Designing a minibinder against a Photobacterium dimethylallyltransferase

A proline sits in a helical stretch of our target, a dimethylallyltransferase from Photobacterium. With a neighboring valine, it offers a small nonpolar patch among aromatic and charged side chains.

Here is the target: MYKISKTDEDLKVVIPDNFSQQINQLMFELCKHSGPVTLSYLRYHQQSDGSQRRAKICYITAVSLGLNTNTAKLLAVTVELLHNASLIHDDVQDKDQKRRGQDALWVKASVEEAICLGDTLIVAAYHALSKINTPANSHLQATVCRRVMETIRGQMDDLSPQLPLTEQSYTLIATNKAAPLLSLSVELPALLAGEPSLAKALSNAASSFALAYQFYDDLCDQAQDAINQEPNIVNIRIHELAGSLNASDEDIGTAKDDIKRKILILLDQATSSLAPLPIEATVILQQTIKELKIRIEG

And here is the starting binder, 86 residues long: DFDDDDFDEEFLEDLKKYLEQLDFDNLNERQIRHLLAVIEDLGGDNFVNYSSEEIEKLKGMSKEELLKFLEKKYPKEFKKMMKVLQ

Backbone model:
């Protein structure tokens, strides 16, 4: 009779089959006082069918740390609301016409309606936090405020970056845009579980991963971003290698290899930050890191 | 505990108030676009992209003409809207 590892089975957290629908409905409920026009635009935005990756990471982390499922959903929807607010406002600011194949809300309705919905979603995130009965609530709110302000700073810097962009200056902007909300996904559950040292360590790992994922997106988008004159870490590296002249295929290949190595270093940094932590706290981030490593090596 | 039916009475009352305050004979373009978005949400289907020319045509309609248009274009949703107004 072979012994099955309890660690593998004990660490498996099951997300409900209709989790995404539950989160979308909870977002709707949290926004209900904004009126039927605002709610109709929320429903329109929800049709783009995002992955809800941050909500899922938050829910799994919360349940793995022993929080009840209602609390876990409130934390997950808090992060999802903030993420969706940033998407709506970013599409306005970046003048993006499409989101996941659907017209961006500002195109479908107008800039004014998109601003109002994004504002509503930010307020609803704090509405969700208010439903969590904990003496730590003021600390959770302060943490969310700080991470939201970091995200806003990243977007402000991206709108008017100091040129020319360097690897260092681009990395700072990319980190501030991508990392804070993913960090909240693991930070909030750990803080609510009474583990502030764990919260800091998880958020550091999430931050490294978020940057790695942004660099991976840049690998995938390298040629299109060059055509559109959009900032991209691979294209910054190409310019450093080739100077102001047209880049050779060899320079493009070298730049891509350089960025792949940087991604793997960031993923190793995230893994190292997780290594000394309780395995139940890290399982979803470890799985997420592994999935990205596979995509890079494939 | 999170069921669409849990919103129905409060949402329907807000919808009723919204619809009752509209002057259907004198809607501006923004009010027409909002009304269309609200009606489309009653069915839960995709929103239709109306051109400025289409909105201007709707803006020129009387209340009776606009209600006939909504009934033809959104028959399921129109039925829900009229039930709310009762």
């Amino acid at each position: 009779m072979y012994k099955i590892s309890k660690t593998d089975e004990d660490l498996k957290v099951v997300i409900p089959d209709n989790f995404s629908q539950q989160i979308n409905q909870l977002m709707f409920e949290l926004c209900k006082h904004s009126g039927p026009v605002t709610l109709s635009y929320l429903r329109y935005h929800q049709q783009s069918d995002g992955s809800q990756r941050r909500a899922k990471i938050c829910y799994i982390t919360a349940v793995s740390l022993g929080l009840n499922t209602n609390t876990a959903k409130l934390l997950a929807v808090t992060v999802e609301l903030l993420h969706n607010a940033s998407l709506i406002h970013d599409d306005v600011q970046d003048k993006d016409q499409k989101r996941r194949g659907q017209d961006a809300l500002w195109v479908k309705a107008s800039v004014e309606e998109a601003i109002c919905l994004g504002d509503t979603l930010i307020v609803a995130a704090y509405h969700a936090l208010s439903k969590i009965n904990t003496p730590a609530n003021s600390h959770l709110q302060a943490t969310v405020c700080r991470r939201v302000m970091e995200t806003i700073r990243g977007q402000m810097d991206d709108l008017s970056p100091q040129l020319p962009l360097t690897e260092q200056s681009y990395t700072l902007i990319a980190t501030n845009k991508a990392a804070p909300l993913l960090s909240l996904s693991v930070e909030l559950p750990a803080l609510l579980a009474g583990e502030p040292s764990l919260a800091k360590a998880l958020s550091n790992a999430a931050s490294s991963f978020a940057l790695a994922y942004q660099f991976y997106d840049d690998l995938c988008d390298q040629a299109q971003d060059a055509i559109n004159q959009e900032p991209n870490i691979v294209n910054i590296r190409i310019h450093e290698l080739a100077g102001s002249l047209n880049a050779s295929d060899e320079d493009i290949g070298t730049a891509k290899d350089d960025i792949k190595r940087k991604i793997l270093i960031l993923l190793d940094q995230a893994t190292s930050s997780l290594a000394p932590l309780p395995i139940e706290a890290t399982v979803i981030l470890q799985q997420t890191i592994k999935e990205l490593k596979i995509r890079i090596e494939g | 505990d999170f069921d669409d039916d849990d919103f129905d009475e409060e949402f329907l009352e807000d919808l009723k108030k919204y619809l009752e305050q509209l002057d259907f004979d004198n809607l501006n373009e923004r009010q027409i676009r909002h009304l269309l978005a609200v009606i489309e949400d009653l069915g839960g289907d995709n929103f239709v992209n109306y051109s400025s020319e289409e909105i201007e045509k709707l803006k020129g309609m009387s209340k009776e003409e606009l209600l006939k248009f909504l009934e033809k274009k959104y028959p399921k949703e129109f039925k829900k809207m009229m039930k709310v107004l009762q």

The structures are computed rather than measured, so every effect on binding is a prediction. Each variant is compared with the parent, the best design so far.

We begin with D6Y, at a binder loop aspartate that has no lasting contact with the target. Predicted affinity is higher, and this becomes the parent. Tyr6 rests against the target's Gln25, Phe28 and Arg43, so the ring probably covers surface that aspartate leaves unused. Binder Glu10 loses its hydrogen bond to target His33.

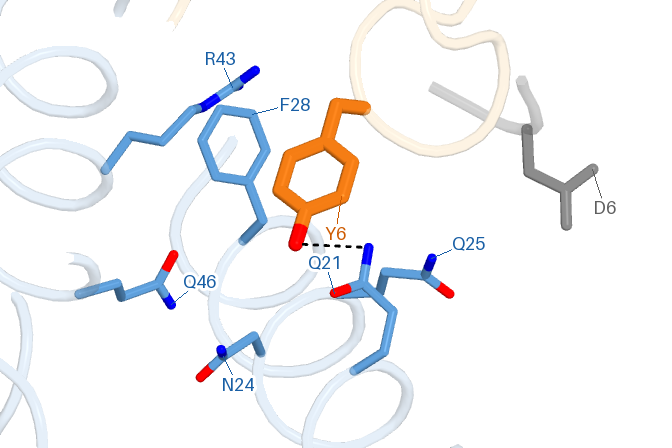
D6Y near target Gln25, Phe28 and Arg43, with the old binder laid onto the new pose, the old side chain gray, the new one orange and target residues blue. Each close-up shows one of several predicted models, with close polar atoms joined by dashes; only those that persist from model to model count as bonds in the text.

Next come D5L and G44T, both in loops. Binder Asp5 grazes target Gln25, while Gly44 hydrogen-bonds through its backbone to target Gln47. The pair is predicted to be harmless but no improvement, so the parent stays. Leu5 packs against target Gln21 and Gln25, adding a backbone hydrogen bond to the latter, while Thr44 only brushes Gln47. Gain and loss may cancel.

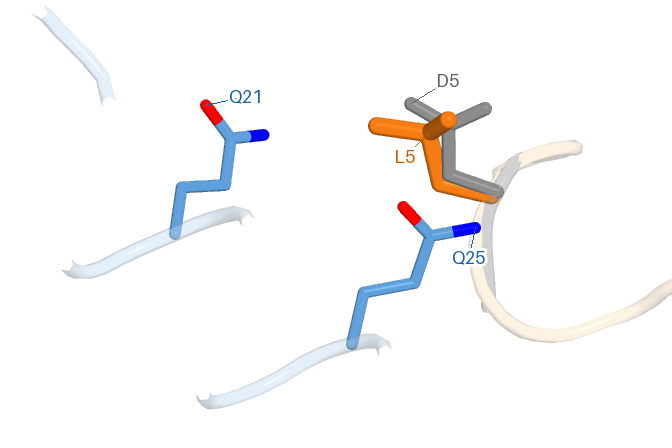
D5L beside target Gln21 and Gln25.

Now take R30N with G44Y. Arg30, in the binder's second helix, forms salt bridges with target Glu112 and Glu113; Gly44 has its backbone bond to target Gln47. This variant underperforms badly in silico and cannot be placed reliably on the target. Losing the positive charge or replacing a flexible glycine with a bulky ring could be responsible.

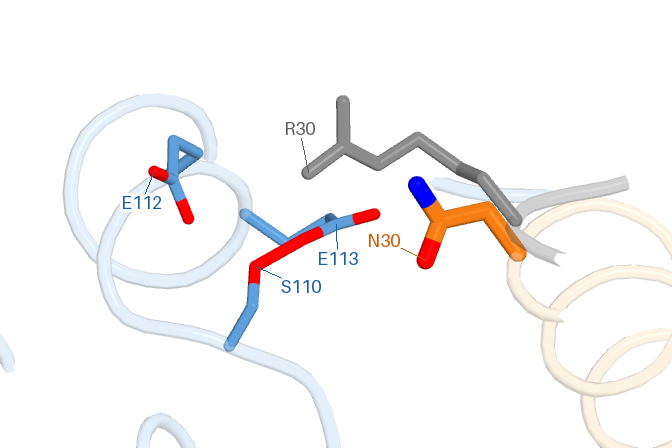
R30N with target Ser110, Glu112 and Glu113.

Y18G changes a tyrosine in the binder's first helix that lies against target Pro36 and Val37. Predicted affinity is far lower, and no dependable pose emerges. The ring probably anchors the binder on that nonpolar patch, and glycine may also loosen the helix.

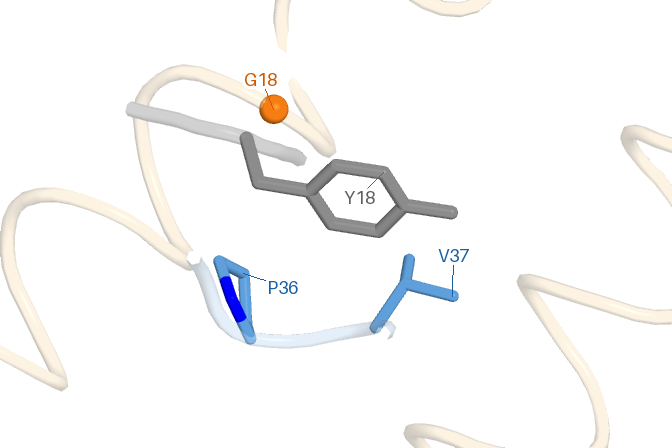
Y18G beside target Pro36 and Val37.

In the same helix, E10L replaces a glutamate that just reaches target His33. The substitution is predicted to be harmful. Leu10 does pack against target Lys32, so the contacts alone do not explain the loss.

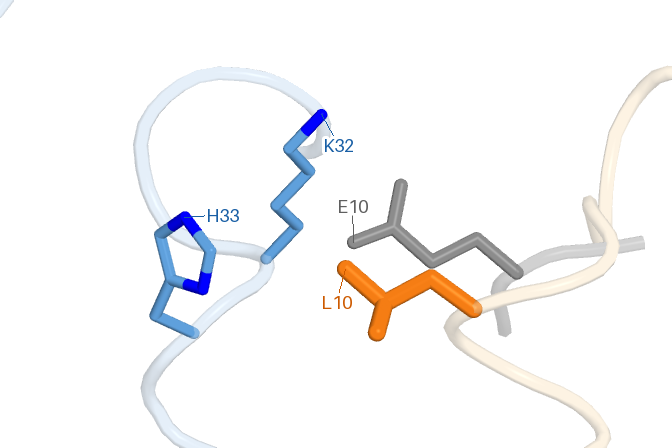
E10L near target Lys32 and His33.

Consider D14N with Y18R. Binder Asp14 lightly touches target Lys32 and Pro36, and Tyr18 covers Pro36 and Val37. The variant falls far below the parent in silico, with no trustworthy pose. A charged arginine plausibly suits that patch poorly, though D14N may share the blame.

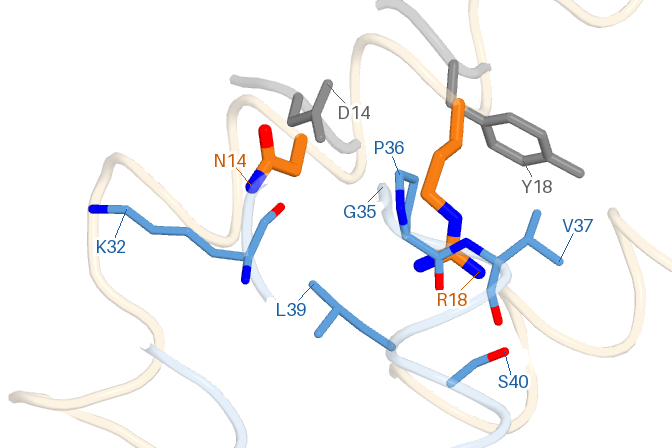
Y18R and D14N, laid onto the earlier pose, near target Lys32, Pro36 and Val37.

R30E reverses the charge of the binder arginine paired with target Glu112 and Glu113. Predicted affinity drops. Glu30 finds no stable partner, and binder His34 stops packing against target Tyr41. The acidic pair likely favors a positive neighbor.

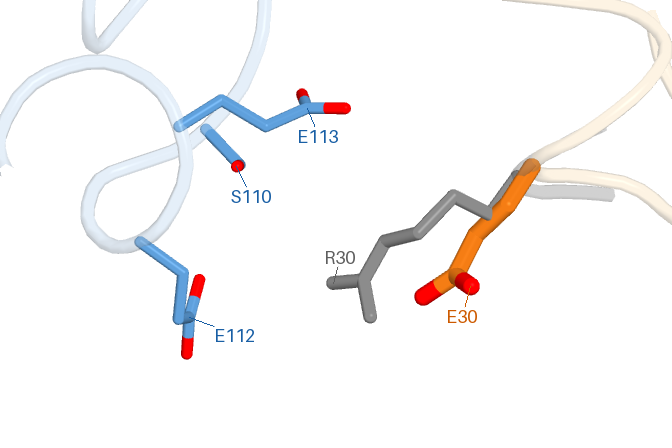
R30E with target Ser110, Glu112 and Glu113.

H34Q and D41N both lie in the binder's second helix. His34 contacts target Val37, Tyr41 and Glu113, hydrogen-bonding to the last; Asp41 contacts target Ser40 and makes a salt bridge with Arg43. This variant outperforms the parent by a wide margin in silico, and both substitutions carry forward.

Gln34 keeps the hydrogen bond and the packing on Val37 and Tyr41, while Asn41 trades the salt bridge for hydrogen bonds to Ser40 and Arg43. Binder Arg30, Phe47 and Asn49 gain packing on target Glu113, Arg43 and Asp103, respectively. The amides may let the helix seat better, but we cannot credit either alone.

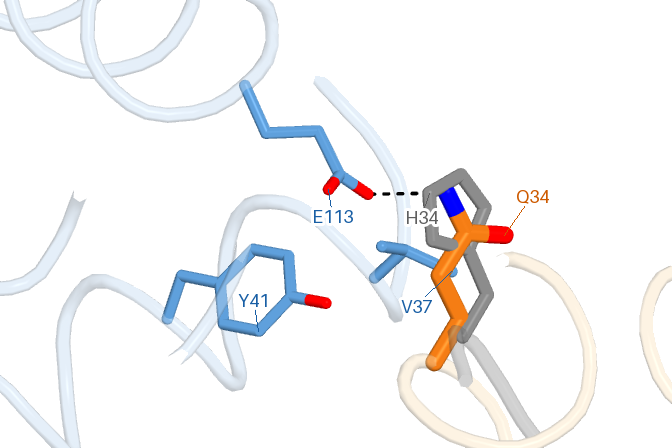
H34Q among target Val37, Tyr41 and Glu113.

E10L returns, now with F47L. Binder Glu10 here leans on target Lys32, and Phe47, in a loop, lies against target Arg43, Tyr44 and Gln47. The combination underperforms in silico. Leu10 only skims Lys32 and His33, Leu47 loses Arg43, and binder Asn49 no longer packs on target Asp103. The smaller side chain at 47 may matter, but E10L was already unfavorable alone.

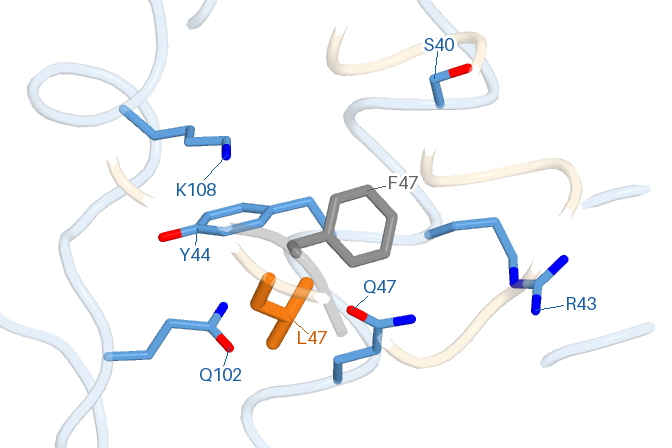
F47L near target Arg43, Tyr44 and Gln47.

Then we have D5P with F11Y. Binder Asp5 now rests on target Gln25, and Phe11, in the first helix, meets target Phe28, Pro36 and Leu39. Together they are predicted to be helpful, giving a new parent. Both residues keep the same partners, so contacts offer no explanation, although proline might stiffen the loop.

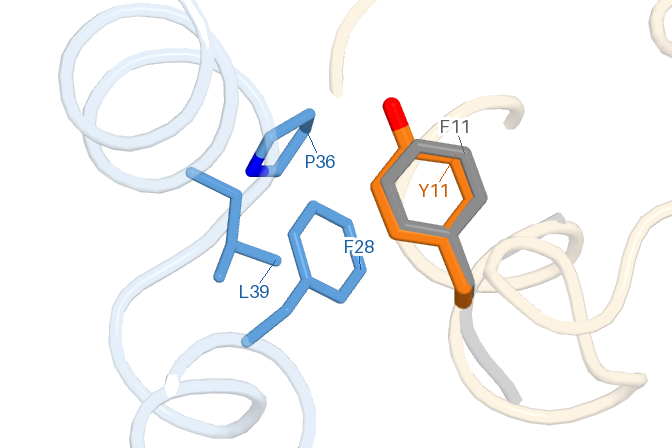
F11Y against target Phe28, Pro36 and Leu39.

E10R comes with N46D. Binder Glu10 now forms a salt bridge with target Lys32, and the loop residue Asn46 grazes target Gln47. Predicted affinity is about unchanged, and neither is kept. Arg10 merely brushes Lys32 and His33, and Asp46 still grazes Gln47. Binder Tyr6 gains a backbone hydrogen bond to Lys32, while Asn49 loses its bond to target Asp103. The salt bridge appears dispensable.

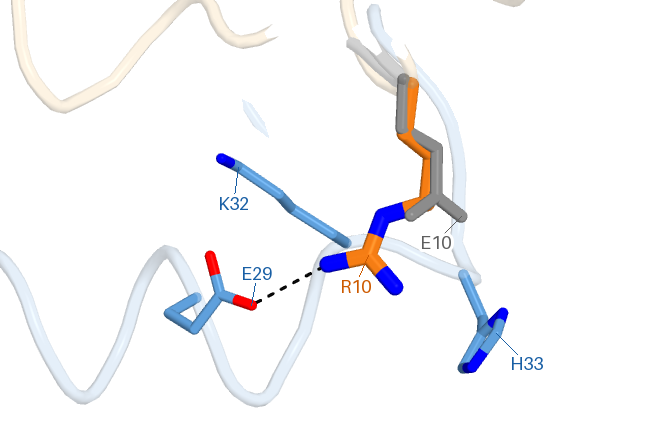
E10R near target Glu29, Lys32 and His33.

Now try L15I with R30Y. Leu15, in the binder's first helix, is at the edge of target Pro36; Arg30 pairs with target Glu112 and packs against Glu113. The variant is predicted to be very harmful. Ile15 keeps the light contact, and Tyr30 hydrogen-bonds to Glu112 and still touches Glu113. A neutral hydrogen bond may be a poor replacement for the charge, though isoleucine could also disturb the binder's fold.

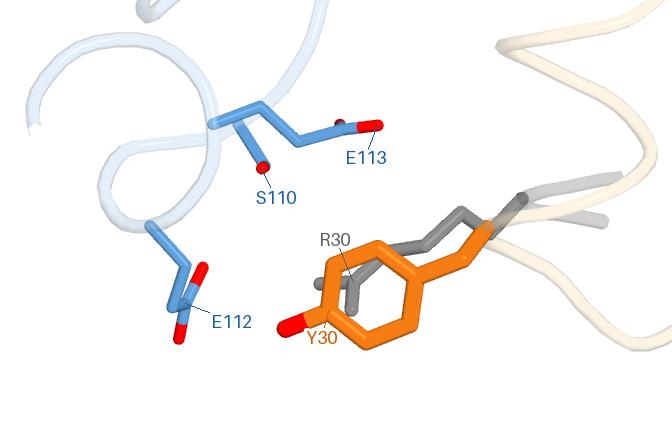
R30Y with target Ser110, Glu112 and Glu113.

Y6F is paired with A37P. Binder Tyr6 covers target Gln25, Phe28 and Arg43, and Ala37, in the second helix, touches target Tyr41. Predicted affinity is lower. Phe6 keeps those partners and adds target Asn24, and Pro37 still meets Tyr41, but binder Glu40 and Asn49 lose their links to target Lys108 and Asp103, respectively. Proline may distort the helix, although the missing hydroxyl could also count.

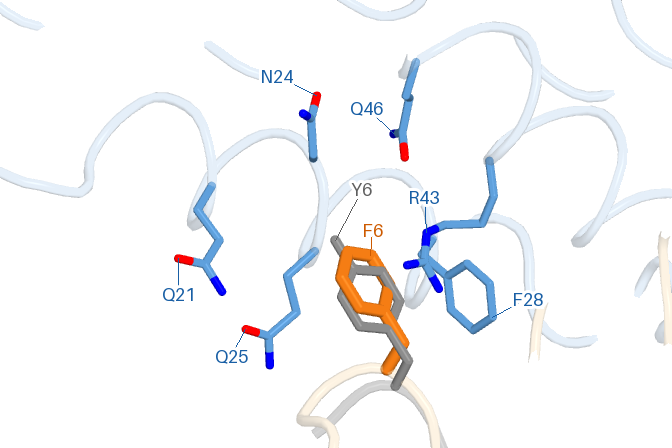
Y6F among target Asn24, Gln25, Phe28 and Arg43.

A37M changes that same binder alanine beside target Tyr41. It outperforms the parent in silico and is kept. Met37 reaches target Tyr41, Tyr44 and Lys108. Binder Asn49 shifts its hydrogen bond from target Asp103 to Lys108, while Glu40 loses its salt bridge to Lys108 and Gly44 its bond to target Gln47. The added packing apparently outweighs these losses.

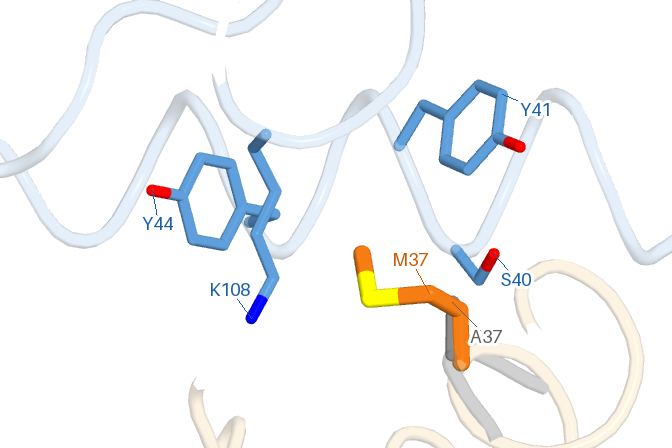
A37M with target Tyr41, Tyr44 and Lys108.

The best design thus carries D5P, D6Y, F11Y, H34Q, A37M and D41N. Its modeled interface is confident, and its predicted affinity is far higher than at the start.

Here is its sequence: DFDDPYFDEEYLEDLKKYLEQLDFDNLNERQIRQLLMVIENLGGDNFVNYSSEEIEKLKGMSKEELLKFLEKKYPKEFKKMMKVLQ

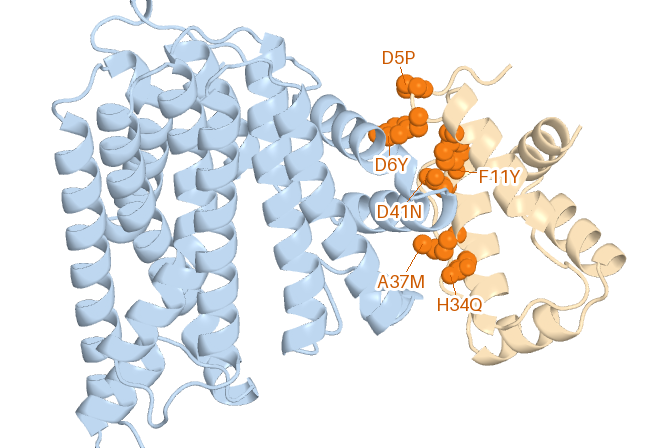
The final complex, target pale blue and binder pale orange, with side chains that differ from the start as orange spheres.

So what does this target want? The predictions favor aromatic rings at binder position 18, over target Pro36 and Val37, and at position 6, beside target Phe28. They favor arginine at binder position 30, facing target Glu112 and Glu113, and a long nonpolar side chain at 37, against target Tyr41 and Tyr44. Amides at binder positions 34 and 41 are favored as a pair, as are Pro5 and Tyr11. The case for keeping binder Phe47 is less certain.

In the binder, the predictions argue against removing the ring at 18, giving up the positive charge at 30, placing leucine at 10 and, more tentatively, putting proline at 37.